Student: The target is a DUF2314 domain-containing protein from Cellulophaga: MPLEINKDNPTMIAAIKNAKNSLDEFKKLLDLYPKEGHVKVPFLTNSGETEFLWGDVTKIMNSDLDVFLTTPPITHDGKMDRNVKYSLNDIVDWTVTVPDEKIKGGFTMKAMFEIYIDKYGELPEILLQEKNMYE

The starting minibinder is: MKKYRLFLQAAGDDVFLTIVFDDKLDVIIIPIDYIDKDLSIESAENYYKVKFGGKEIYVPLKR

All structures and binding effects here are computed, not measured.

How does binding change with Tyr4Met+Leu6Asn+Asp33Met+Ile41Lys? Binder Tyr4, Leu6 and Ile41 meet target Ile126, and Leu6 also reaches target Leu127 and Glu130.

Tutor: Predicted binding erodes sharply, and no reliable pose emerges. Polar replacements probably suit this greasy patch poorly, though no single one can be blamed.

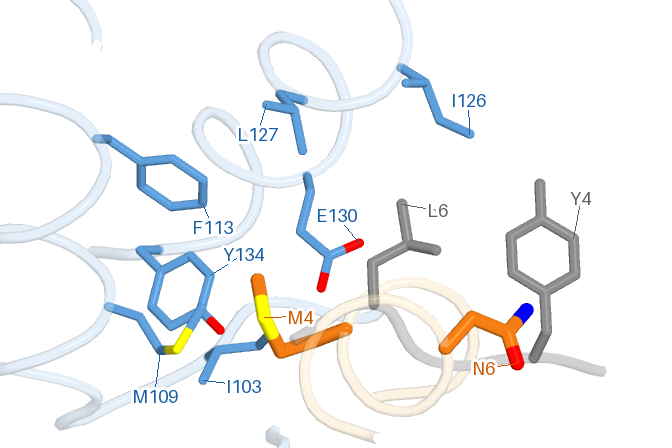
Leu6Asn and Tyr4Met are shown near target Ile126, Leu127 and Glu130, with old side chains gray, new ones orange and target residues blue. The close-ups each come from a single predicted structure, whose polar contacts are dashed; the discussion ignores those that don't recur across predictions.

Student: What does Met1Ser+Phe16Gln+Leu17Ala+Ile41Ala do to the complex? Binder Phe16 rests on target Ile74, and Ile41 on target Ile126.

Tutor: It greatly weakens the modelled complex, leaving its arrangement uncertain. Removing so much hydrophobic surface may undermine both interface and fold.

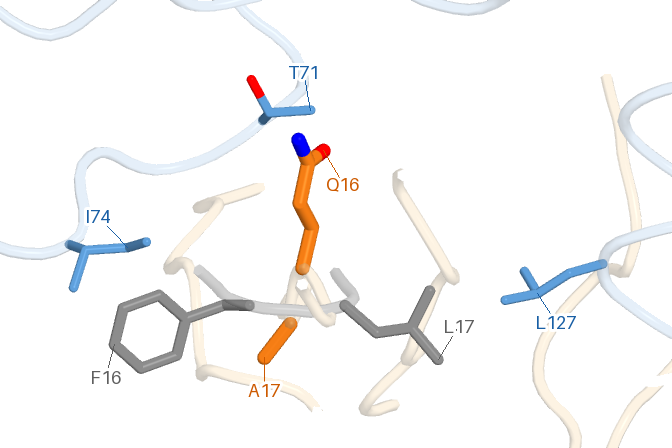
Phe16Gln and Leu17Ala are overlaid on the earlier pose near target Ile74 and Leu127.

Student: Is binding impaired by Ala10Ile+Asp13Gly? Binder Ala10 only grazes target Ile5, Glu51 and Met112, while the binder's loop residue Asp13 touches target Met1.

Tutor: No, it's predicted to improve, and this mutant becomes the reference. Ile10 settles against target Ile5 and Met112, and Gly13 forms a backbone hydrogen bond with target Ile5. Isoleucine may fill spare room while glycine lets the loop approach.

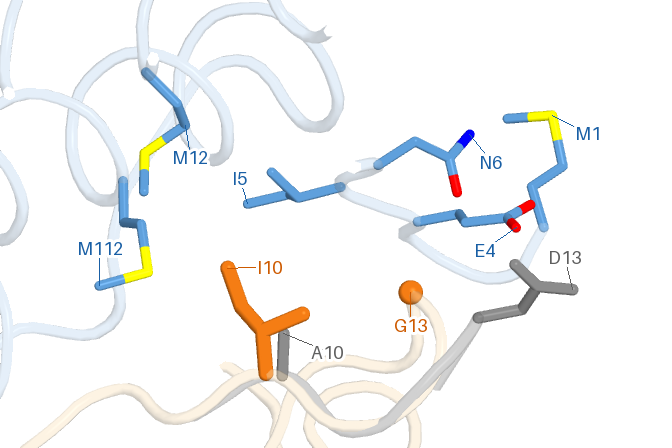
Ala10Ile and Asp13Gly appear with target Met1, Ile5 and Met112.

Student: How does Lys3Asn+Asp14Lys+Thr18Val+Val27Pro stack up? Binder Val27 lies against target Pro72, which Thr18 only brushes; the other two have little or no contact.

Tutor: It comes out ahead in predicted binding and becomes the reference. Val18 and Pro27 both contact target Pro72, and binder Gln9 gains a hydrogen bond to target Thr71. A more nonpolar surface around that proline may help offset binder Lys24 losing its salt bridge to target Asp56.

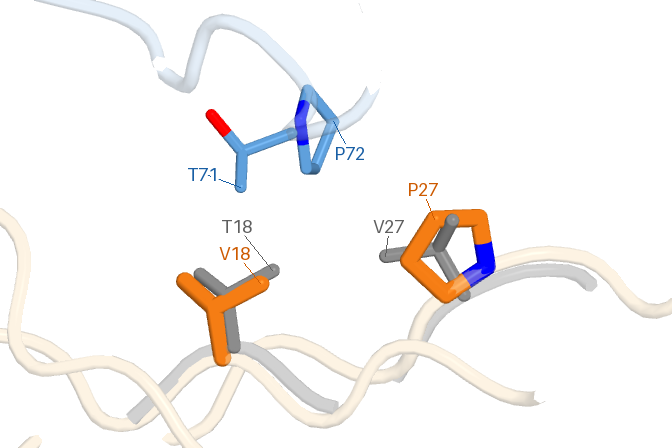
Thr18Val and Val27Pro are shown beside target Thr71 and Pro72.

Student: Does Leu6Met+Val15Trp+Phe16Met+Leu17Glu favor binding? Binder Leu6 meets the target's Ile126 patch, Val15 its Leu3 and Ile5, and Phe16 its Ile74, while Leu17 skims its Leu127.

Tutor: It strongly disfavors computed binding, with no dependable pose. Tryptophan may be too bulky, and glutamate costly among nonpolar neighbors.

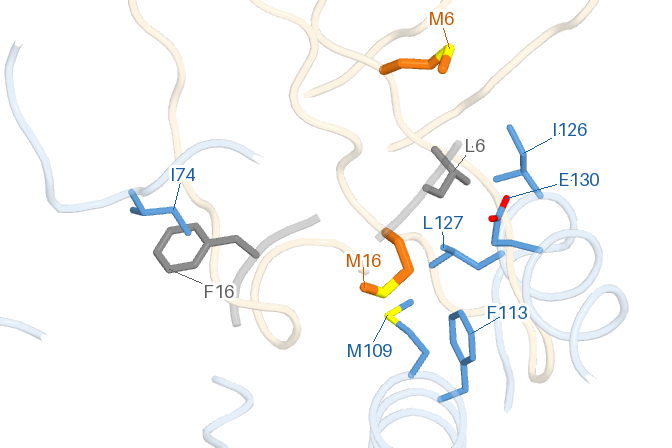
Leu6Met and Phe16Met are overlaid on the earlier pose near target Ile74, Ile126 and Leu127.

Student: Is Asp33Glu+Gly53Met beneficial, detrimental or neutral? Binder Asp33 touches target Pro2 and hydrogen-bonds to the target's Leu3 backbone and Tyr120. Gly53 has no lasting contact.

Tutor: Highly detrimental in the prediction. Glu33 keeps the proline contact but loses both hydrogen bonds, suggesting it is too long. Met53 stays off the target, though it could strain its own loop.

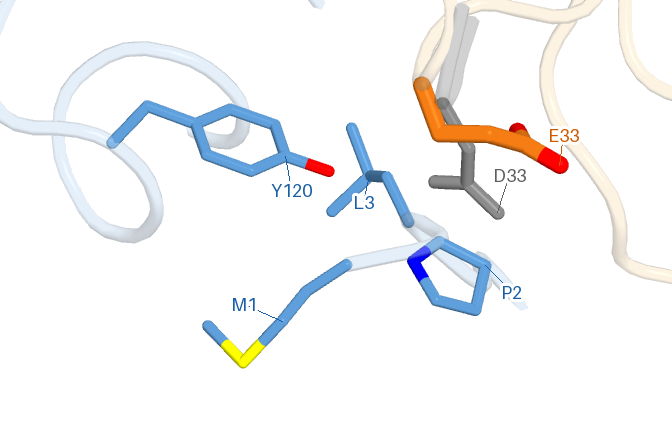
Asp33Glu appears with target Pro2, Leu3 and Tyr120.

Student: How does Gln9His+Ala11His+Phe16Trp+Ile29Tyr change binding? All four original residues touch target Ile74, and Gln9 hydrogen-bonds to the target's Thr71 and Pro72 backbone.

Tutor: Expected binding falls steeply. His9 bonds instead to target Glu51 and Phe52, and Tyr29 to target Pro72, while binder Gly12 loses its bond to target Glu49. Four larger side chains may crowd this spot despite the new bonds.

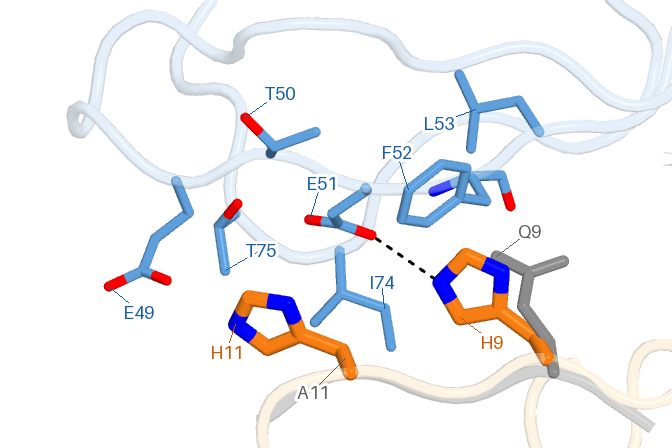
Gln9His and Ala11His are shown among target Glu49, Glu51, Phe52 and Ile74.

Student: What does Lys2Arg+Asp33Glu do to the complex? Binder Lys2 forms a salt bridge with target Glu130, and Asp33 bonds to target Leu3 and Tyr120.

Tutor: It's predicted to weaken it. Arg2 preserves the bridge, but Glu33 again drops the hydrogen bonds, which is the likelier cause.

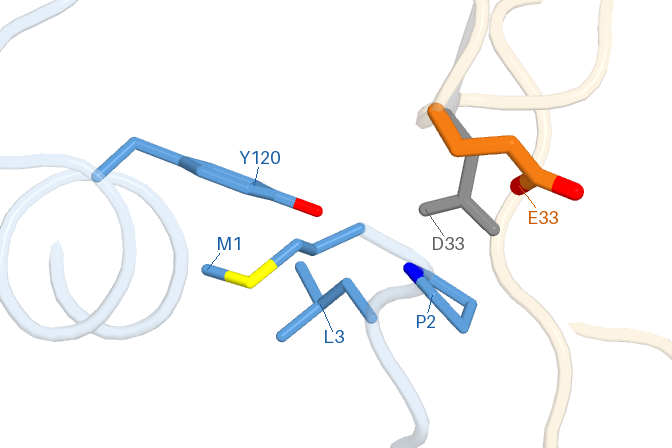
Asp33Glu is drawn beside target Pro2, Leu3 and Tyr120.

Student: Is binding impaired by Lys2Met+Gln9Phe+Asp33Glu+Leu39Phe? The first three positions make the polar links just described, and binder Leu39 lies against target Pro124, Ile126 and Leu127.

Tutor: Yes, severely, in the model. The salt bridge and hydrogen bonds at those positions vanish, and Phe39 retains only target Ile126. Phe9 touches target Thr71 and Ile74, but a ring probably cannot stand in for the amide.

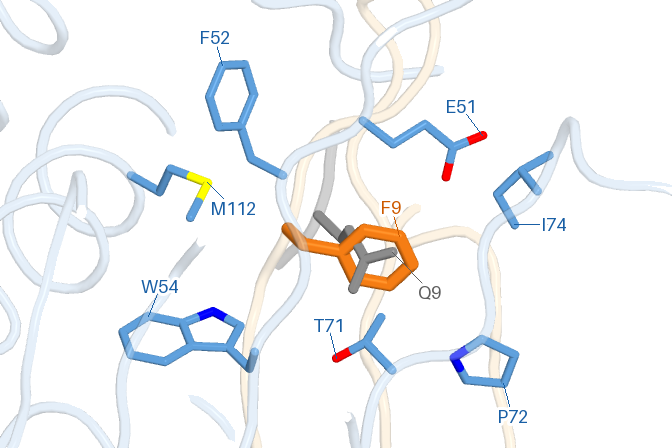
Gln9Phe appears with target Thr71, Pro72 and Ile74.

Student: How does Leu6Asn+Gln9Trp+Ala11Ile+Val15Ile compare with the reference? Binder Leu6 meets the target's Ile126 patch, Gln9 and Ala11 its Ile74, and Val15 its Leu3 and Ile5.

Tutor: Far behind in predicted binding, without a trustworthy pose. Losing both a hydrophobic anchor and glutamine's hydrogen bonds is a plausible explanation.

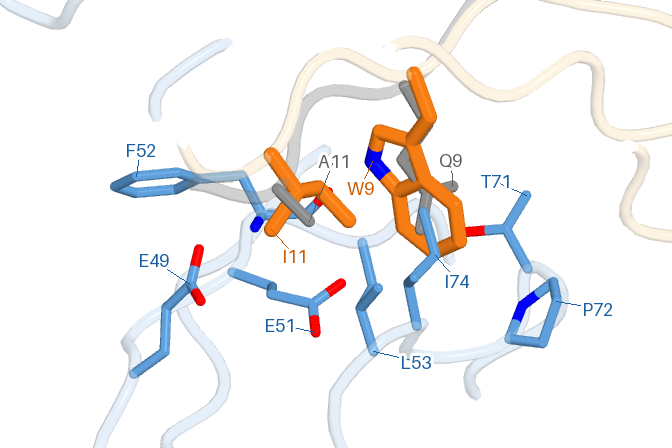
Gln9Trp and Ala11Ile are overlaid on the earlier pose near target Glu51, Thr71 and Ile74.

Student: Does Tyr4Asp+Gln9Asn+Val20Ala+Asp33Glu favor binding? Binder Tyr4 touches target Ile126, Val20 skims target Thr70 and Thr71, and the other two make their usual hydrogen bonds.

Tutor: It disfavors modelled binding. Asp4 leaves the target, Glu33 loses its bonds, and Asn9 switches to the target's Leu53 and Trp54 backbone. Keeping a functional group but changing its reach seems insufficient.

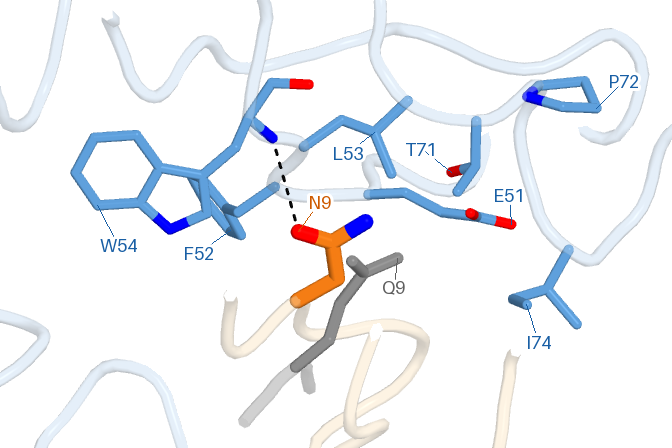
Gln9Asn is shown with target Leu53, Trp54, Thr71 and Pro72.

Student: Which label fits Lys2Arg+Asp23Gly? Binder Lys2 pairs with target Glu130, and Asp23 has no stable partner on the target.

Tutor: Detrimental, by prediction. The salt bridge survives, but binder Tyr4 and Leu6 slip off target Ile126. The contacts don't reveal why.

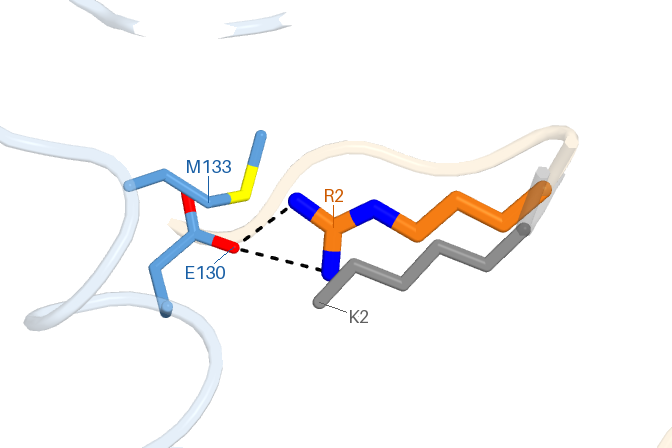
Lys2Arg appears beside target Glu130 and Met133.

Student: How does Ile10Ala+Gly13Ile+Leu25Lys+Pro27Val change binding? Binder Ile10 meets target Ile5 and Met112, Gly13 bonds to target Ile5, and Pro27 touches target Pro72. Leu25 makes no consistent contact.

Tutor: It erodes predicted binding. Ile13 keeps the backbone bond and Val27 the proline contact, but Ala10 scarcely reaches the target. That supports a role for bulk at position 10 without isolating it.

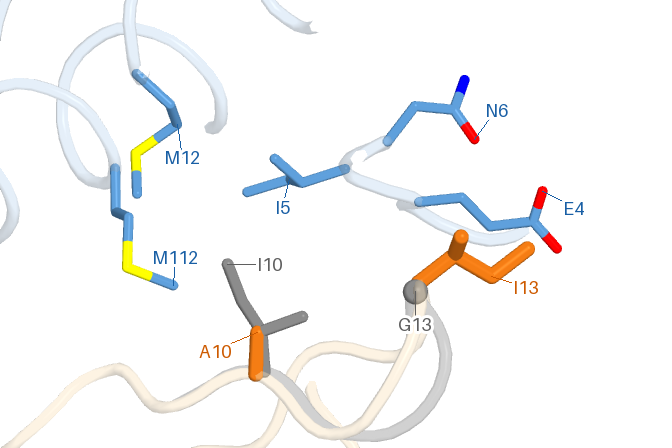
Gly13Ile and Ile10Ala are shown with target Glu4, Ile5, Asn6 and Met112.

Student: What does Leu8Phe+Pro27Val+Ile32Leu+Ile35Glu do to the complex? Binder Leu8 contacts the target's Met112 and Phe113, Pro27 its Pro72, and Ile32 its Leu3 and Tyr116. Binder Ile35 is peripheral.

Tutor: Nothing notable to its computed strength, so the reference stays. Phe8 adds target Met109 and Leu127, and Leu32 bonds to the target's Leu3 backbone. Losses elsewhere, including binder Ile10's contact with target Met112, may cancel those gains.

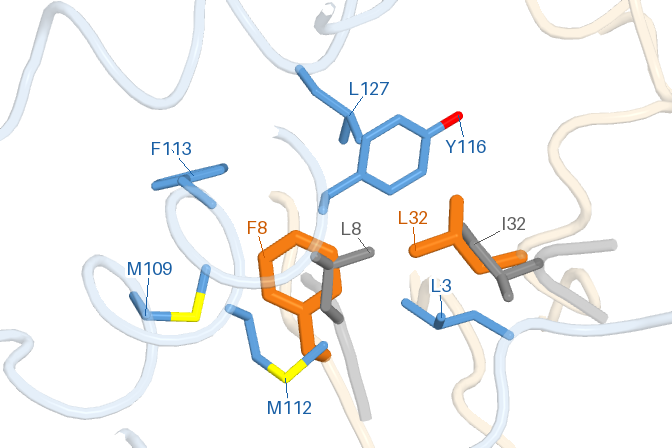
Leu8Phe and Ile32Leu appear with target Leu3, Met112, Phe113 and Tyr116.

Student: Is binding impaired by Phe7Met+Lys37Arg? Binder Phe7 nestles against target Trp54, Thr71 and Met109, while binder Lys37 grazes target Glu122.

Tutor: Yes, it's predicted to suffer. Met7 loses target Met109, although Arg37 gains a salt bridge to target Glu122. The flat ring may be worth more than that charge pair.

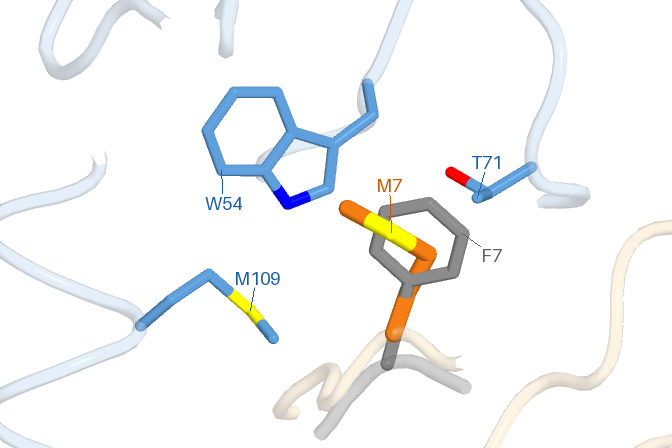
Phe7Met is shown among target Trp54, Thr71 and Met109.

Student: How does Ala11Gly+Val20Leu stack up? Binder Ala11 touches target Glu51 and Ile74, and binder Val20 just reaches target Thr70.

Tutor: Roughly level in expected binding, so it isn't kept. Gly11 loosens its contacts while Leu20 settles onto target Thr70, perhaps an even trade.

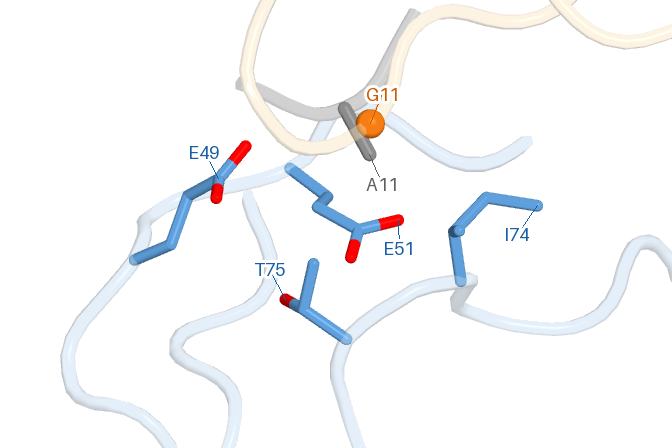
Ala11Gly appears beside target Glu51 and Ile74.

Student: Does Tyr4Asn+Gln9His+Gly13Lys+Val15Arg favor binding? Binder Tyr4 meets the target's Ile126, Gln9 its Thr71 loop, and both Gly13 and Val15 its Ile5.

Tutor: It heavily disfavors predicted binding, and the binder cannot be placed reliably. Arginine in valine's nonpolar site is one possible cause among several.

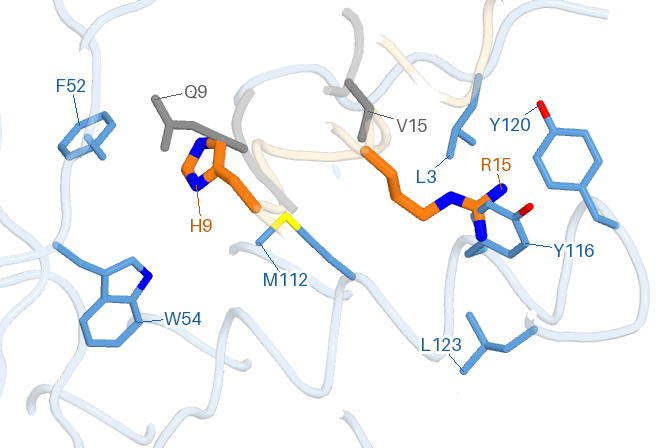
Gln9His and Val15Arg are overlaid on the earlier pose near target Leu3, Trp54 and Met112.

Student: How would you label Lys2Arg+Ala11Thr+Lys37Arg+Ile41Val? In order, the original residues contact target Glu130, Glu51 with Ile74, Glu122 faintly, and Ile126.

Tutor: Detrimental to modelled binding. Thr11 hydrogen-bonds to target Glu51 and Arg37 pairs with target Glu122, but binder Gly12 and Val18 lose target Glu49 and Pro72, respectively. Branched threonine may displace the neighboring loop.

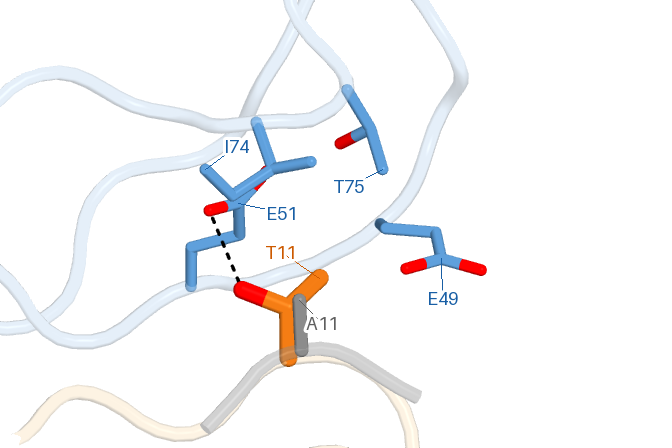
Ala11Thr is shown with target Glu49, Glu51 and Ile74.

Student: Which design is best overall?

Tutor: The one carrying Lys3Asn+Ala10Ile+Asp13Gly+Asp14Lys+Thr18Val+Val27Pro, predicted to bind far better than the start: MKNYRLFLQIAGGKVFLVIVFDDKLDPIIIPIDYIDKDLSIESAENYYKVKFGGKEIYVPLKR

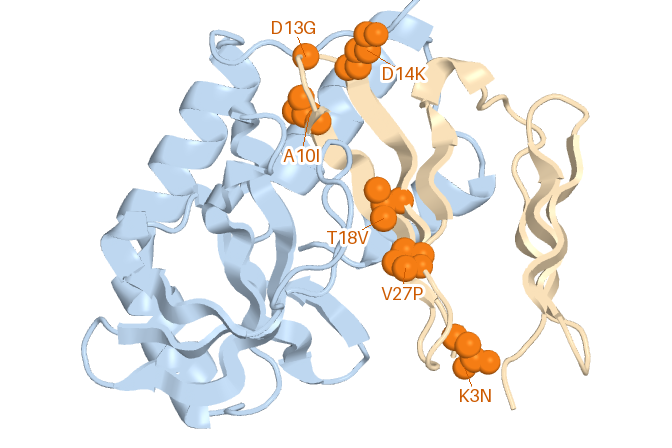
The whole final complex shows the target pale blue, the binder pale orange and side chains that differ from the start as orange spheres.

Student: What does this target want from a binder?

Tutor: The predictions favor a largely hydrophobic first strand. Binder Tyr4 and Leu6, helped by Leu39 and Ile41, cover the target's Ile126 patch. Binder Phe7 meets target Trp54, and binder Leu8 and Ile10 meet target Met112. Elsewhere, they favor nonpolar binder Val15 and Ile32 against target Leu3, and binder Phe16, Val18, Pro27 and Ile29 around target Pro72 and Ile74.

They also favor polar groups of particular reach: binder Gln9 for target Thr71 and Pro72, and binder Asp33 for target Leu3 and Tyr120. Binder Lys2 and Arg5 supply positive charge for target Glu130, and small residues suit binder positions 11 to 13.

Since the replacements come in groups, individual roles remain inferences. Still, the predictions argue against polar residues on the hydrophobic patches, crowding around target Ile74, and trading established contacts for extra salt bridges or hydrogen bonds.